Substitutions in a nanobody against angiotensin-converting enzyme 2

The target is angiotensin-converting enzyme 2 from Musa, possibly a single domain of it: MGESSSSASYIRTVQHLIEQCLLFRMSKEECMEALAKHADIKSVITSTVWKELEKENGEFFQAYMKEQEEKAMEVEAAQRMQKILTELASKDYDKEE

The starting nanobody, numbered sequentially along its chain, is: QVQLVESGGRLVQTGGSLRLSCAASGDTRLILYMGWFRQAPGKEREFVAAISTLSGRTYYADSVAGRFTISRDNAKNTVALQMNSLKPEDTAIYYCAAIKLTRPTGGEIYWGQGTQVTVSS

Folding the sequences together gives this model.
């Protein structure tokens, strides 16, 4: 097999792994980190393949990114509430003493 | 909402060929995979083939690899399954499926109503 055939197979594998990350609603940055850590794929490779998929699939990624923004806003609000509840629990512990 | 409509199922002879088609309509924007499952009487539904809407990568169950070919028309949200060298064991209801990204995480599977394929001895 030539180097060109190997490179094409490698790119198809990276595409597949990105698509698995999309099933878990991962951001581009989360995907880059996960593939670097678990599959030993350089972040620049993941970023490049992501961008090419995005170019060819604009409507899909536009909808995906919009939902990612909405999810991030929901998570941020939940995190703020968790912090408030944790602070209240800490004060209640002090009073028990 | 996604609607999936299959067509093409019929009776064929062992060794014959058949082409199934499935059209997706509705909110198809976050469909990541389209594919086919089948269910024989008294058995669980089993995976047959799938194709990525993004990369076009295809996936096949071992039992059909080399005999079946899945393809997609990007302009029409249509997938097809070309089935060659059919065996009696391929007799089943064939369901089109789509995996659409949803909230929360993971995908949701949408199903068509199925099309009957019968392969006679």
């Amino acid at each position: 097999m030539g180097e060109s055939s190997s490179s094409a197979s490698y790119i198809r594998t990276v595409q597949h792994l990105i698509e698995q990350c999309l099933l878990f609603r991962m951001s581009k940055e989360e995907c880059m980190e996960a593939l670097a850590k678990h599959a030993d794929i350089k972040s620049v490779i993941t970023s490049t393949v992501w961008k090419e998929l995005e170019k060819e699939n604009g409507e899909f990624f536009q909808a995906y990114m919009k939902e990612q923004e909405e999810k991030a806003m929901e998570v941020e609000a939940a995190q703020r509430m968790q912090k408030i509840l944790t602070e209240l629990a800490s004060k209640d512990y002090d009073k028990e003493e | 909402q996604v609607q999936l409509v299959e067509s093409g199922g019929r009776l064929v002879q062992t060794g014959g060929s058949l082409r199934l088609s499935c059209a997706a309509s509705g909110d198809t924007r976050l469909i990541l995979y389209m594919g086919w499952f089948r269910q024989a009487p008294g058995k669980e539904r089993e995976f047959v083939a799938a194709i990525s809407t993004l990369s076009g990568r295809t996936y096949y169950a071992d039992s059909v690899a080399g005999r079946f070919t899945i393809s997609r028309d990007n302009a029409k949200n249509t997938v097809a399954l070309q089935m060659n060298s059919l065996k009696p064991e391929d007799t089943a209801i064939y369901y089109c499926a789509a995996i659409k990204l949803t909230r929360p995480t993971g995908g949701e599977i949408y199903w068509g109503q199925g099309t009957q394929v019968t392969v006679s001895s």

Every structure and binding outcome here comes from computational prediction, not measurement.

What happens when the starting nanobody receives R57N and L101W? In CDR2, R57 rests against target H16, while L101 in CDR3 touches target L22, L23, F60 and Y64.

Result: The mutant is predicted to bind much more tightly and becomes the reference, the design to beat. Nanobody N57 contacts target R12 and hydrogen-bonds to Q15. W101 hydrogen-bonds to the backbone of target L22 and touches L23, R25, Y64 and E67. Nanobody R103 gains a salt bridge to target E67, though G106 loses a backbone bond to target L23. Neither substitution can be credited from this mutant alone.

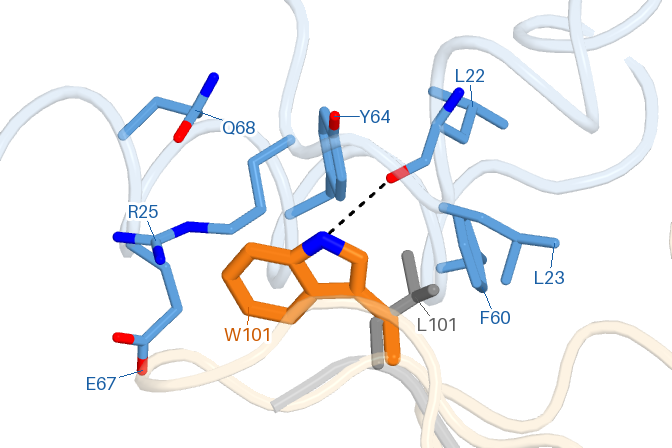
L101W near target L22, L23, R25, Y64 and E67, with the old side chain gray, the new one orange and target residues blue. These views use one predicted model apiece and draw its polar contacts as dashes; the text follows the consensus of the predictions, so the two can differ.

What does S52T do to the reference? This CDR2 serine hydrogen-bonds to target E19.

Result: Predicted affinity is much lower, and no reliable binding arrangement emerges. Threonine keeps a hydroxyl, but its extra methyl group may crowd the site or turn that hydroxyl away from the glutamate.

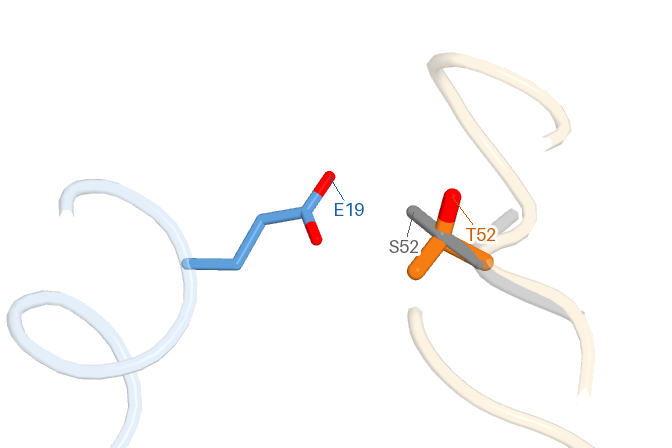
S52T beside target E19, overlaid on the earlier pose.

How does Y33A fare? In CDR1, Y33 hydrogen-bonds to both E19 and Q20 of the target.

Result: The substitution is predicted to weaken binding greatly, leaving the nanobody's placement uncertain. Alanine has neither the ring nor the hydroxyl, which suggests that tyrosine's reach to these polar residues matters.

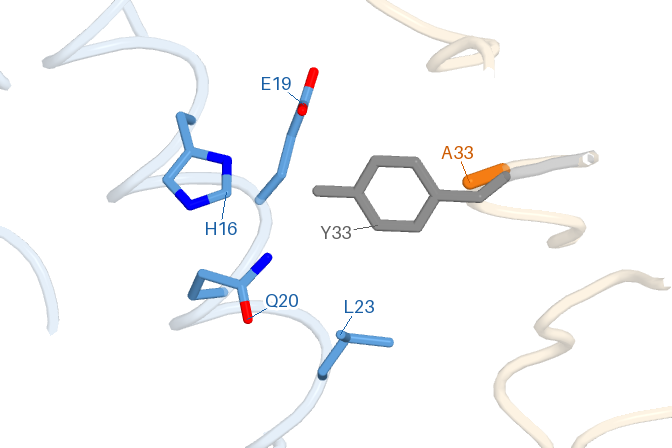
Y33A near target H16, E19, Q20 and L23, overlaid on the earlier pose.

What follows from S55V? S55 in CDR2 touches target Q15 and hydrogen-bonds to E19 through both side chain and backbone.

Result: This mutant is predicted to bind much more weakly. Valine still touches target Q15 but makes neither bond to E19, and nanobody N57 loses its contacts with target R12 and Q15. A branched, nonpolar side chain probably suits this polar site poorly.

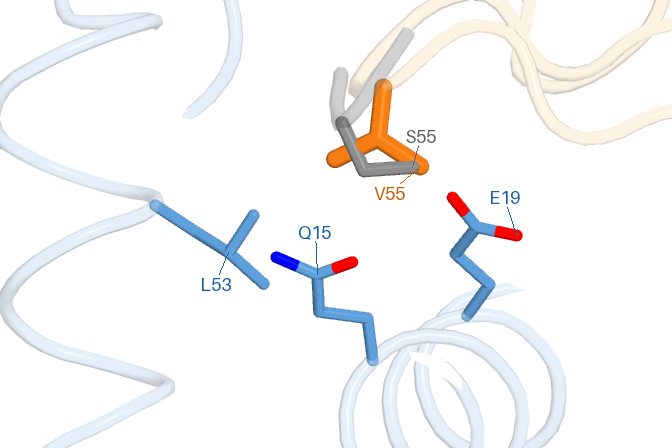
S55V with target Q15, E19 and L53.

What if Y33R puts arginine in place of the tyrosine that bonds to target E19 and Q20?

Result: Predicted affinity falls sharply, and the complex cannot be modelled with confidence. Arginine could in principle pair with glutamate, but its flexible chain may not reproduce the geometry of tyrosine's rigid ring and hydroxyl.

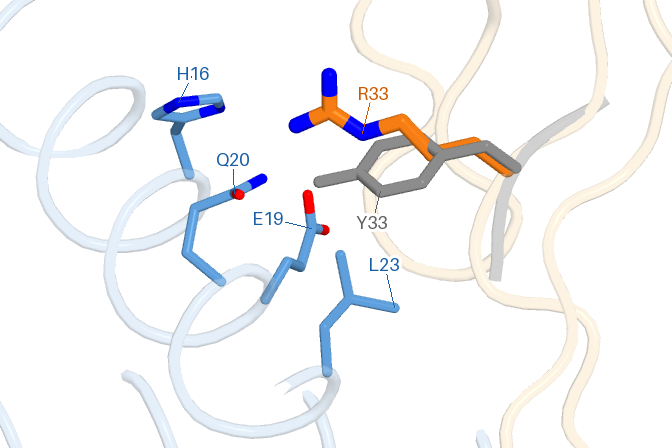
Y33R near target H16, E19, Q20 and L23, overlaid on the earlier pose.

What is the effect of W101L, which restores the original leucine? The tryptophan bonds to the backbone of target L22 and lies against L23, R25, Y64 and E67.

Result: The reversal is predicted to strengthen binding, and this mutant becomes the reference. Leucine again meets target L22, L23, F60 and Y64, a hydrophobic patch it probably fits better. Nanobody N57 also gains a bond to the backbone of target R12. Only R57N now differs from the start, so it accounts for the predicted gain so far. Asparagine may help by hydrogen-bonding and by removing a positive charge near target R12.

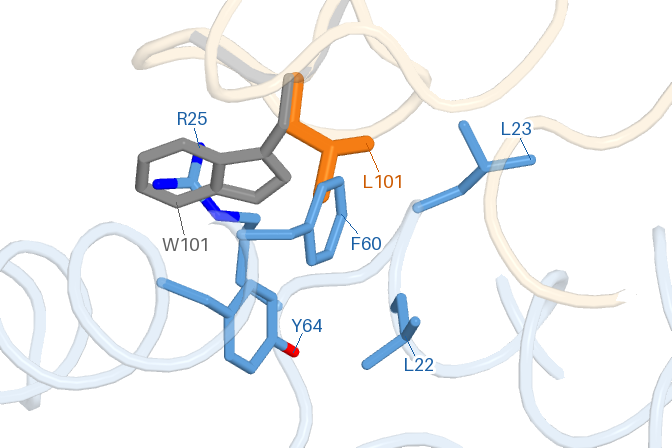
W101L among target L22, L23, R25, F60 and Y64, with the old nanobody overlaid on the new pose.

How does the reference respond to S55T? The serine touches target Q15 and bonds to E19 through its hydroxyl and backbone.

Result: Predicted affinity is much lower. Threonine keeps the Q15 contact and the side-chain bond to E19, but the backbone bond disappears, as does the bond from nanobody N57 to target R12. Since valine also fares poorly, branching may disturb this part of the loop even when a hydroxyl remains.

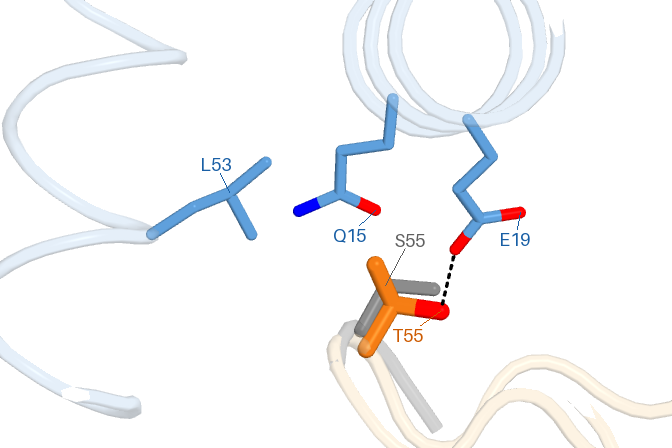
S55T with target Q15, E19 and L53.

What happens when S55T is joined by L101F and R103K? S55 bonds to target E19, L101 sits against target L22, L23, F60 and Y64, and R103 in CDR3 only grazes target R25.

Result: The combination is predicted to bind much more weakly. T55 again lacks the backbone bond, and K103 remains marginal. F101 touches target L23, R25, Y64 and E67, much as tryptophan does, giving up L22 and F60. S55T could explain the decline by itself, so the other effects are unresolved.

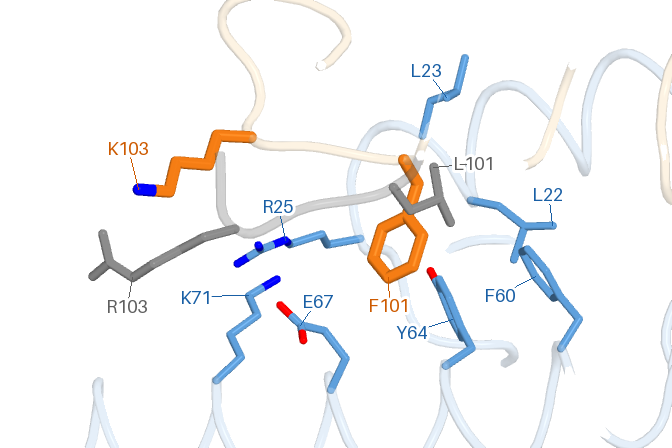
L101F and R103K near target L22, L23, R25, F60, Y64 and E67.

And what of S55T paired with I99A? S55 contacts target Q15 and E19, whereas I99 in CDR3 just brushes target L23.

Result: Together they are predicted to weaken binding greatly, and the model finds no dependable pose. With S55T already unfavorable alone, this says little about I99A.

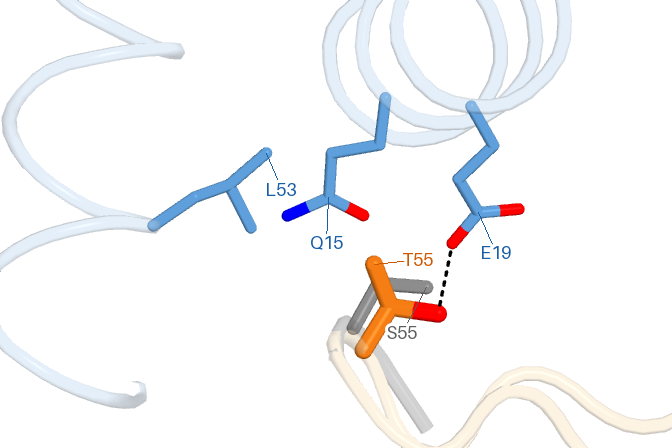
S55T beside target Q15, E19 and L53.

What do L30V, S55L and T102R do together? L30 in CDR1 lies against target F60, A63 and Y64, S55 bonds to target E19, and the backbone of T102 in CDR3 bonds to target R25.

Result: Predicted affinity drops steeply, with no trustworthy placement. Valine shortens a hydrophobic side chain, leucine removes a hydroxyl, and arginine brings positive charge near target R25. Any of these could contribute.

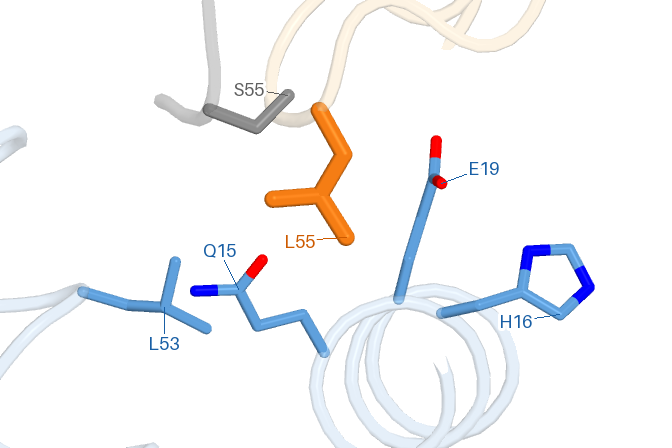
S55L near target Q15, H16, E19 and L53.

How do Y33W and G106R fare as a pair? Y33 bonds to target E19 and Q20, and G106 in CDR3 makes a backbone-to-backbone hydrogen bond with target L23.

Result: The mutant is predicted to bind much more weakly, and its orientation is uncertain. Tryptophan lacks tyrosine's hydroxyl, while replacing glycine may hinder the close backbone approach. The two effects cannot be separated.

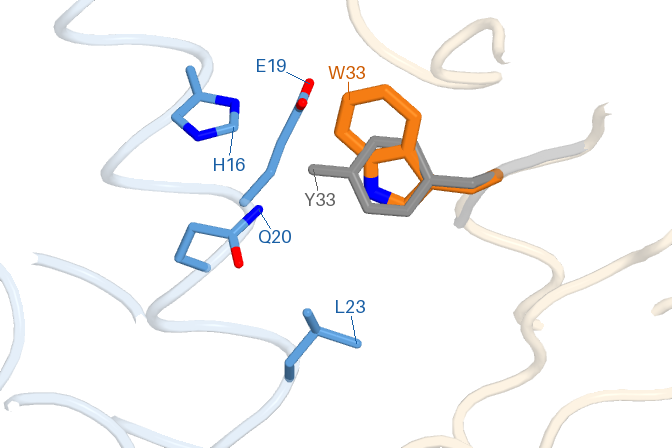
Y33W near target H16, E19, Q20 and L23, overlaid on the earlier pose.

What does L32F change? This CDR1 leucine nestles against target E19, L23 and F60.

Result: It is predicted to weaken binding greatly. Phenylalanine touches the same residues, but nanobody L54 loses contact with target F61, and S55 loses its backbone bond to target E19. The larger ring may push CDR2 out of place, though the contacts do not fully explain so large a decline.

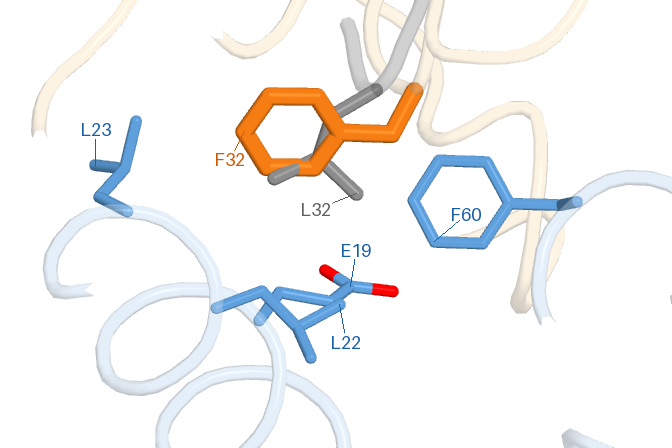
L32F among target E19, L22, L23 and F60.

What comes of Y33H with R103A? Y33 bonds to target E19 and Q20, while R103 has only slight contact with target R25.

Result: Predicted affinity is much lower, and no convincing complex forms in the model. Histidine may be too short to stand in for tyrosine. Earlier results make position 33 the likelier cause, but R103A is not tested alone.

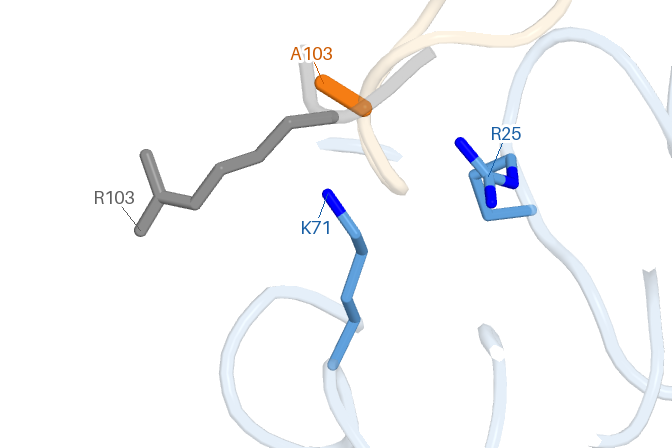
R103A near target R25 and K71, overlaid on the earlier pose.

What about Y33N with L101V? These replace the tyrosine bonded to target E19 and Q20 and the leucine against target L22, L23, F60 and Y64.

Result: This pair is predicted to bind much more weakly, without a reliable pose. Each new side chain is shorter than the old one and may fall short of its partners, so neither can be singled out.

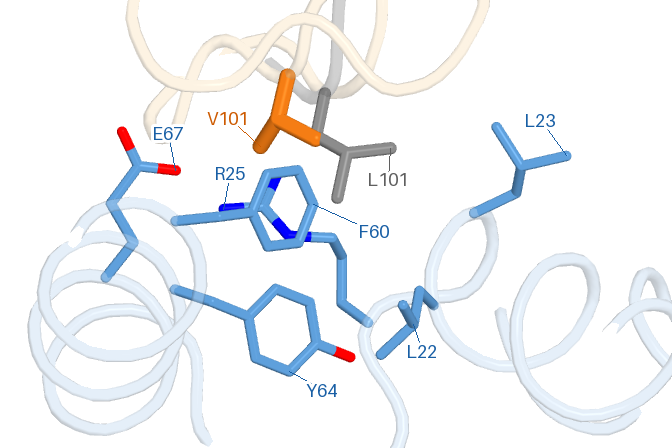
L101V near target L22, L23, F60 and Y64, overlaid on the earlier pose.

How do L32I, L54D and Y59L act together? L32 touches target E19, L23 and F60. In CDR2, L54 rests on target N57, F60 and F61 and bonds to that asparagine through its backbone, while Y59 contacts and hydrogen-bonds to target H16.

Result: They are predicted to weaken binding greatly, and the binding mode is unresolved. Plausible causes include a charged aspartate against aromatic rings, the loss of the Y59 hydroxyl and altered branching at position 32.

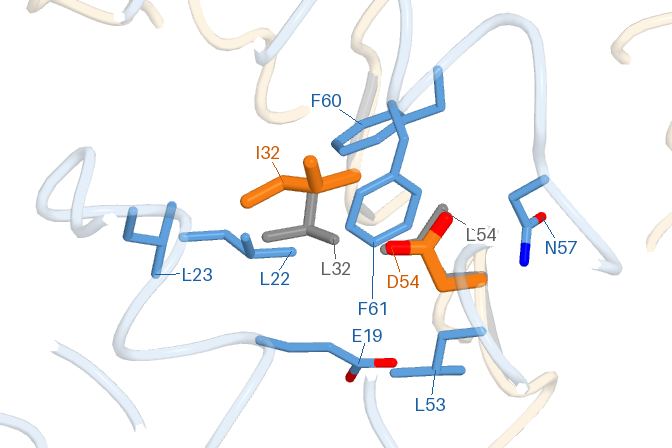
L54D and L32I near target E19, L23, N57, F60 and F61, overlaid on the earlier pose.

What happens with I99A, P104D and T105I, all in CDR3? I99 brushes target L23, P104 has no lasting target contact, and T105 lies against target F24.

Result: The mutant is predicted to bind more tightly and becomes the reference, keeping all three substitutions. A99 and D104 make no consistent target contact, and I105 touches target F24. Isoleucine may suit that ring better than polar threonine does, or the loop may settle differently, but no substitution is isolated. Nanobody Y33 now also rests against target E19. S55 loses its backbone bond to that glutamate, so this loss alone probably does not explain the earlier declines.

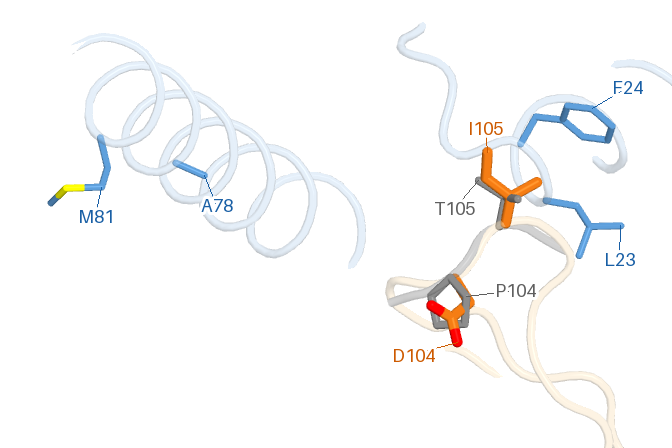
T105I and P104D with target L23, F24, A78 and M81.

What do L30Y, S52T and L54I do to this reference? L30 touches target F60, A63 and Y64, S52 bonds to target E19, and L54 contacts target N57, F60 and F61.

Result: Predicted affinity is much lower, with no dependable arrangement of the two proteins. S52T is unfavorable alone in an earlier reference and may suffice here, leaving the two leucine replacements unjudged.

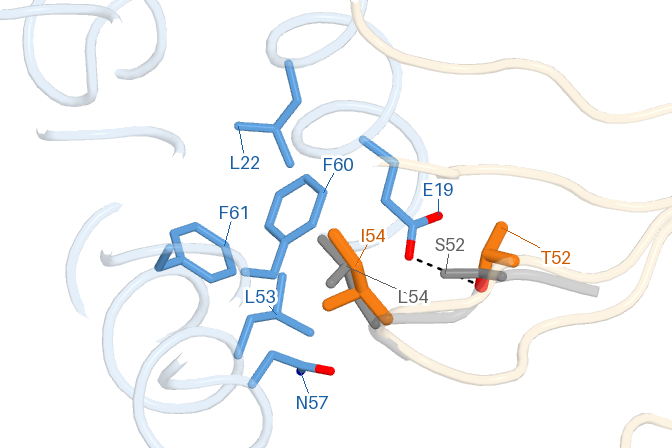
L54I and S52T near target E19, N57, F60 and F61.

The best design overall carries R57N, I99A, P104D and T105I. Its interface is modelled with confidence, and it is predicted to bind much more tightly than the starting nanobody.

Its sequence is: QVQLVESGGRLVQTGGSLRLSCAASGDTRLILYMGWFRQAPGKEREFVAAISTLSGNTYYADSVAGRFTISRDNAKNTVALQMNSLKPEDTAIYYCAAAKLTRDIGGEIYWGQGTQVTVSS

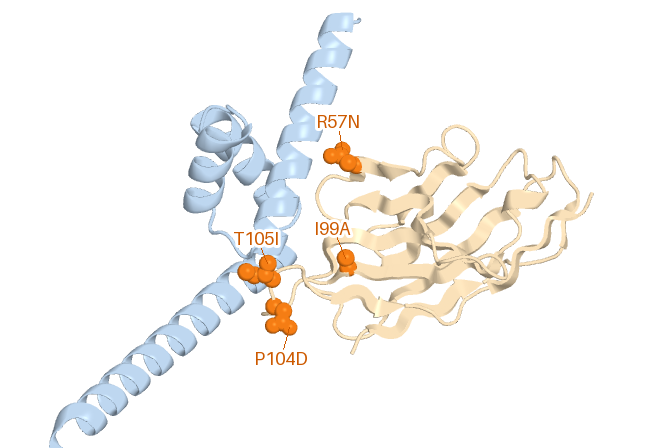
The final complex, with the target pale blue, the nanobody pale orange and side chains that differ from the start as orange spheres.

Against this target, the predictions favor a closely fitted polar cluster around target E19. It takes tyrosine at nanobody position 33, which also reaches target Q20, and small, unbranched serines at 52 and 55. Nearby, asparagine is preferred to arginine at nanobody position 57, facing target R12 and Q15, while nanobody Y59 bonds to target H16.

The hydrophobic surface formed by target L22, L23, F60, F61, A63 and Y64 is covered by nanobody leucines 30, 32, 54 and 101. Leucine is favored over phenylalanine at 32 and over tryptophan at 101, whereas 30 and 54 are changed only in combinations. CDR3 adds backbone bonds from T102 and G106 to target R25 and L23, respectively, and its I105 offers a nonpolar partner to target F24.

The predictions argue against replacing nanobody Y33, putting branched side chains at 52 or 55, or enlarging 32 or 101 into aromatic rings. The CDR3 positions 99, 104 and 105 appear to leave more room for change.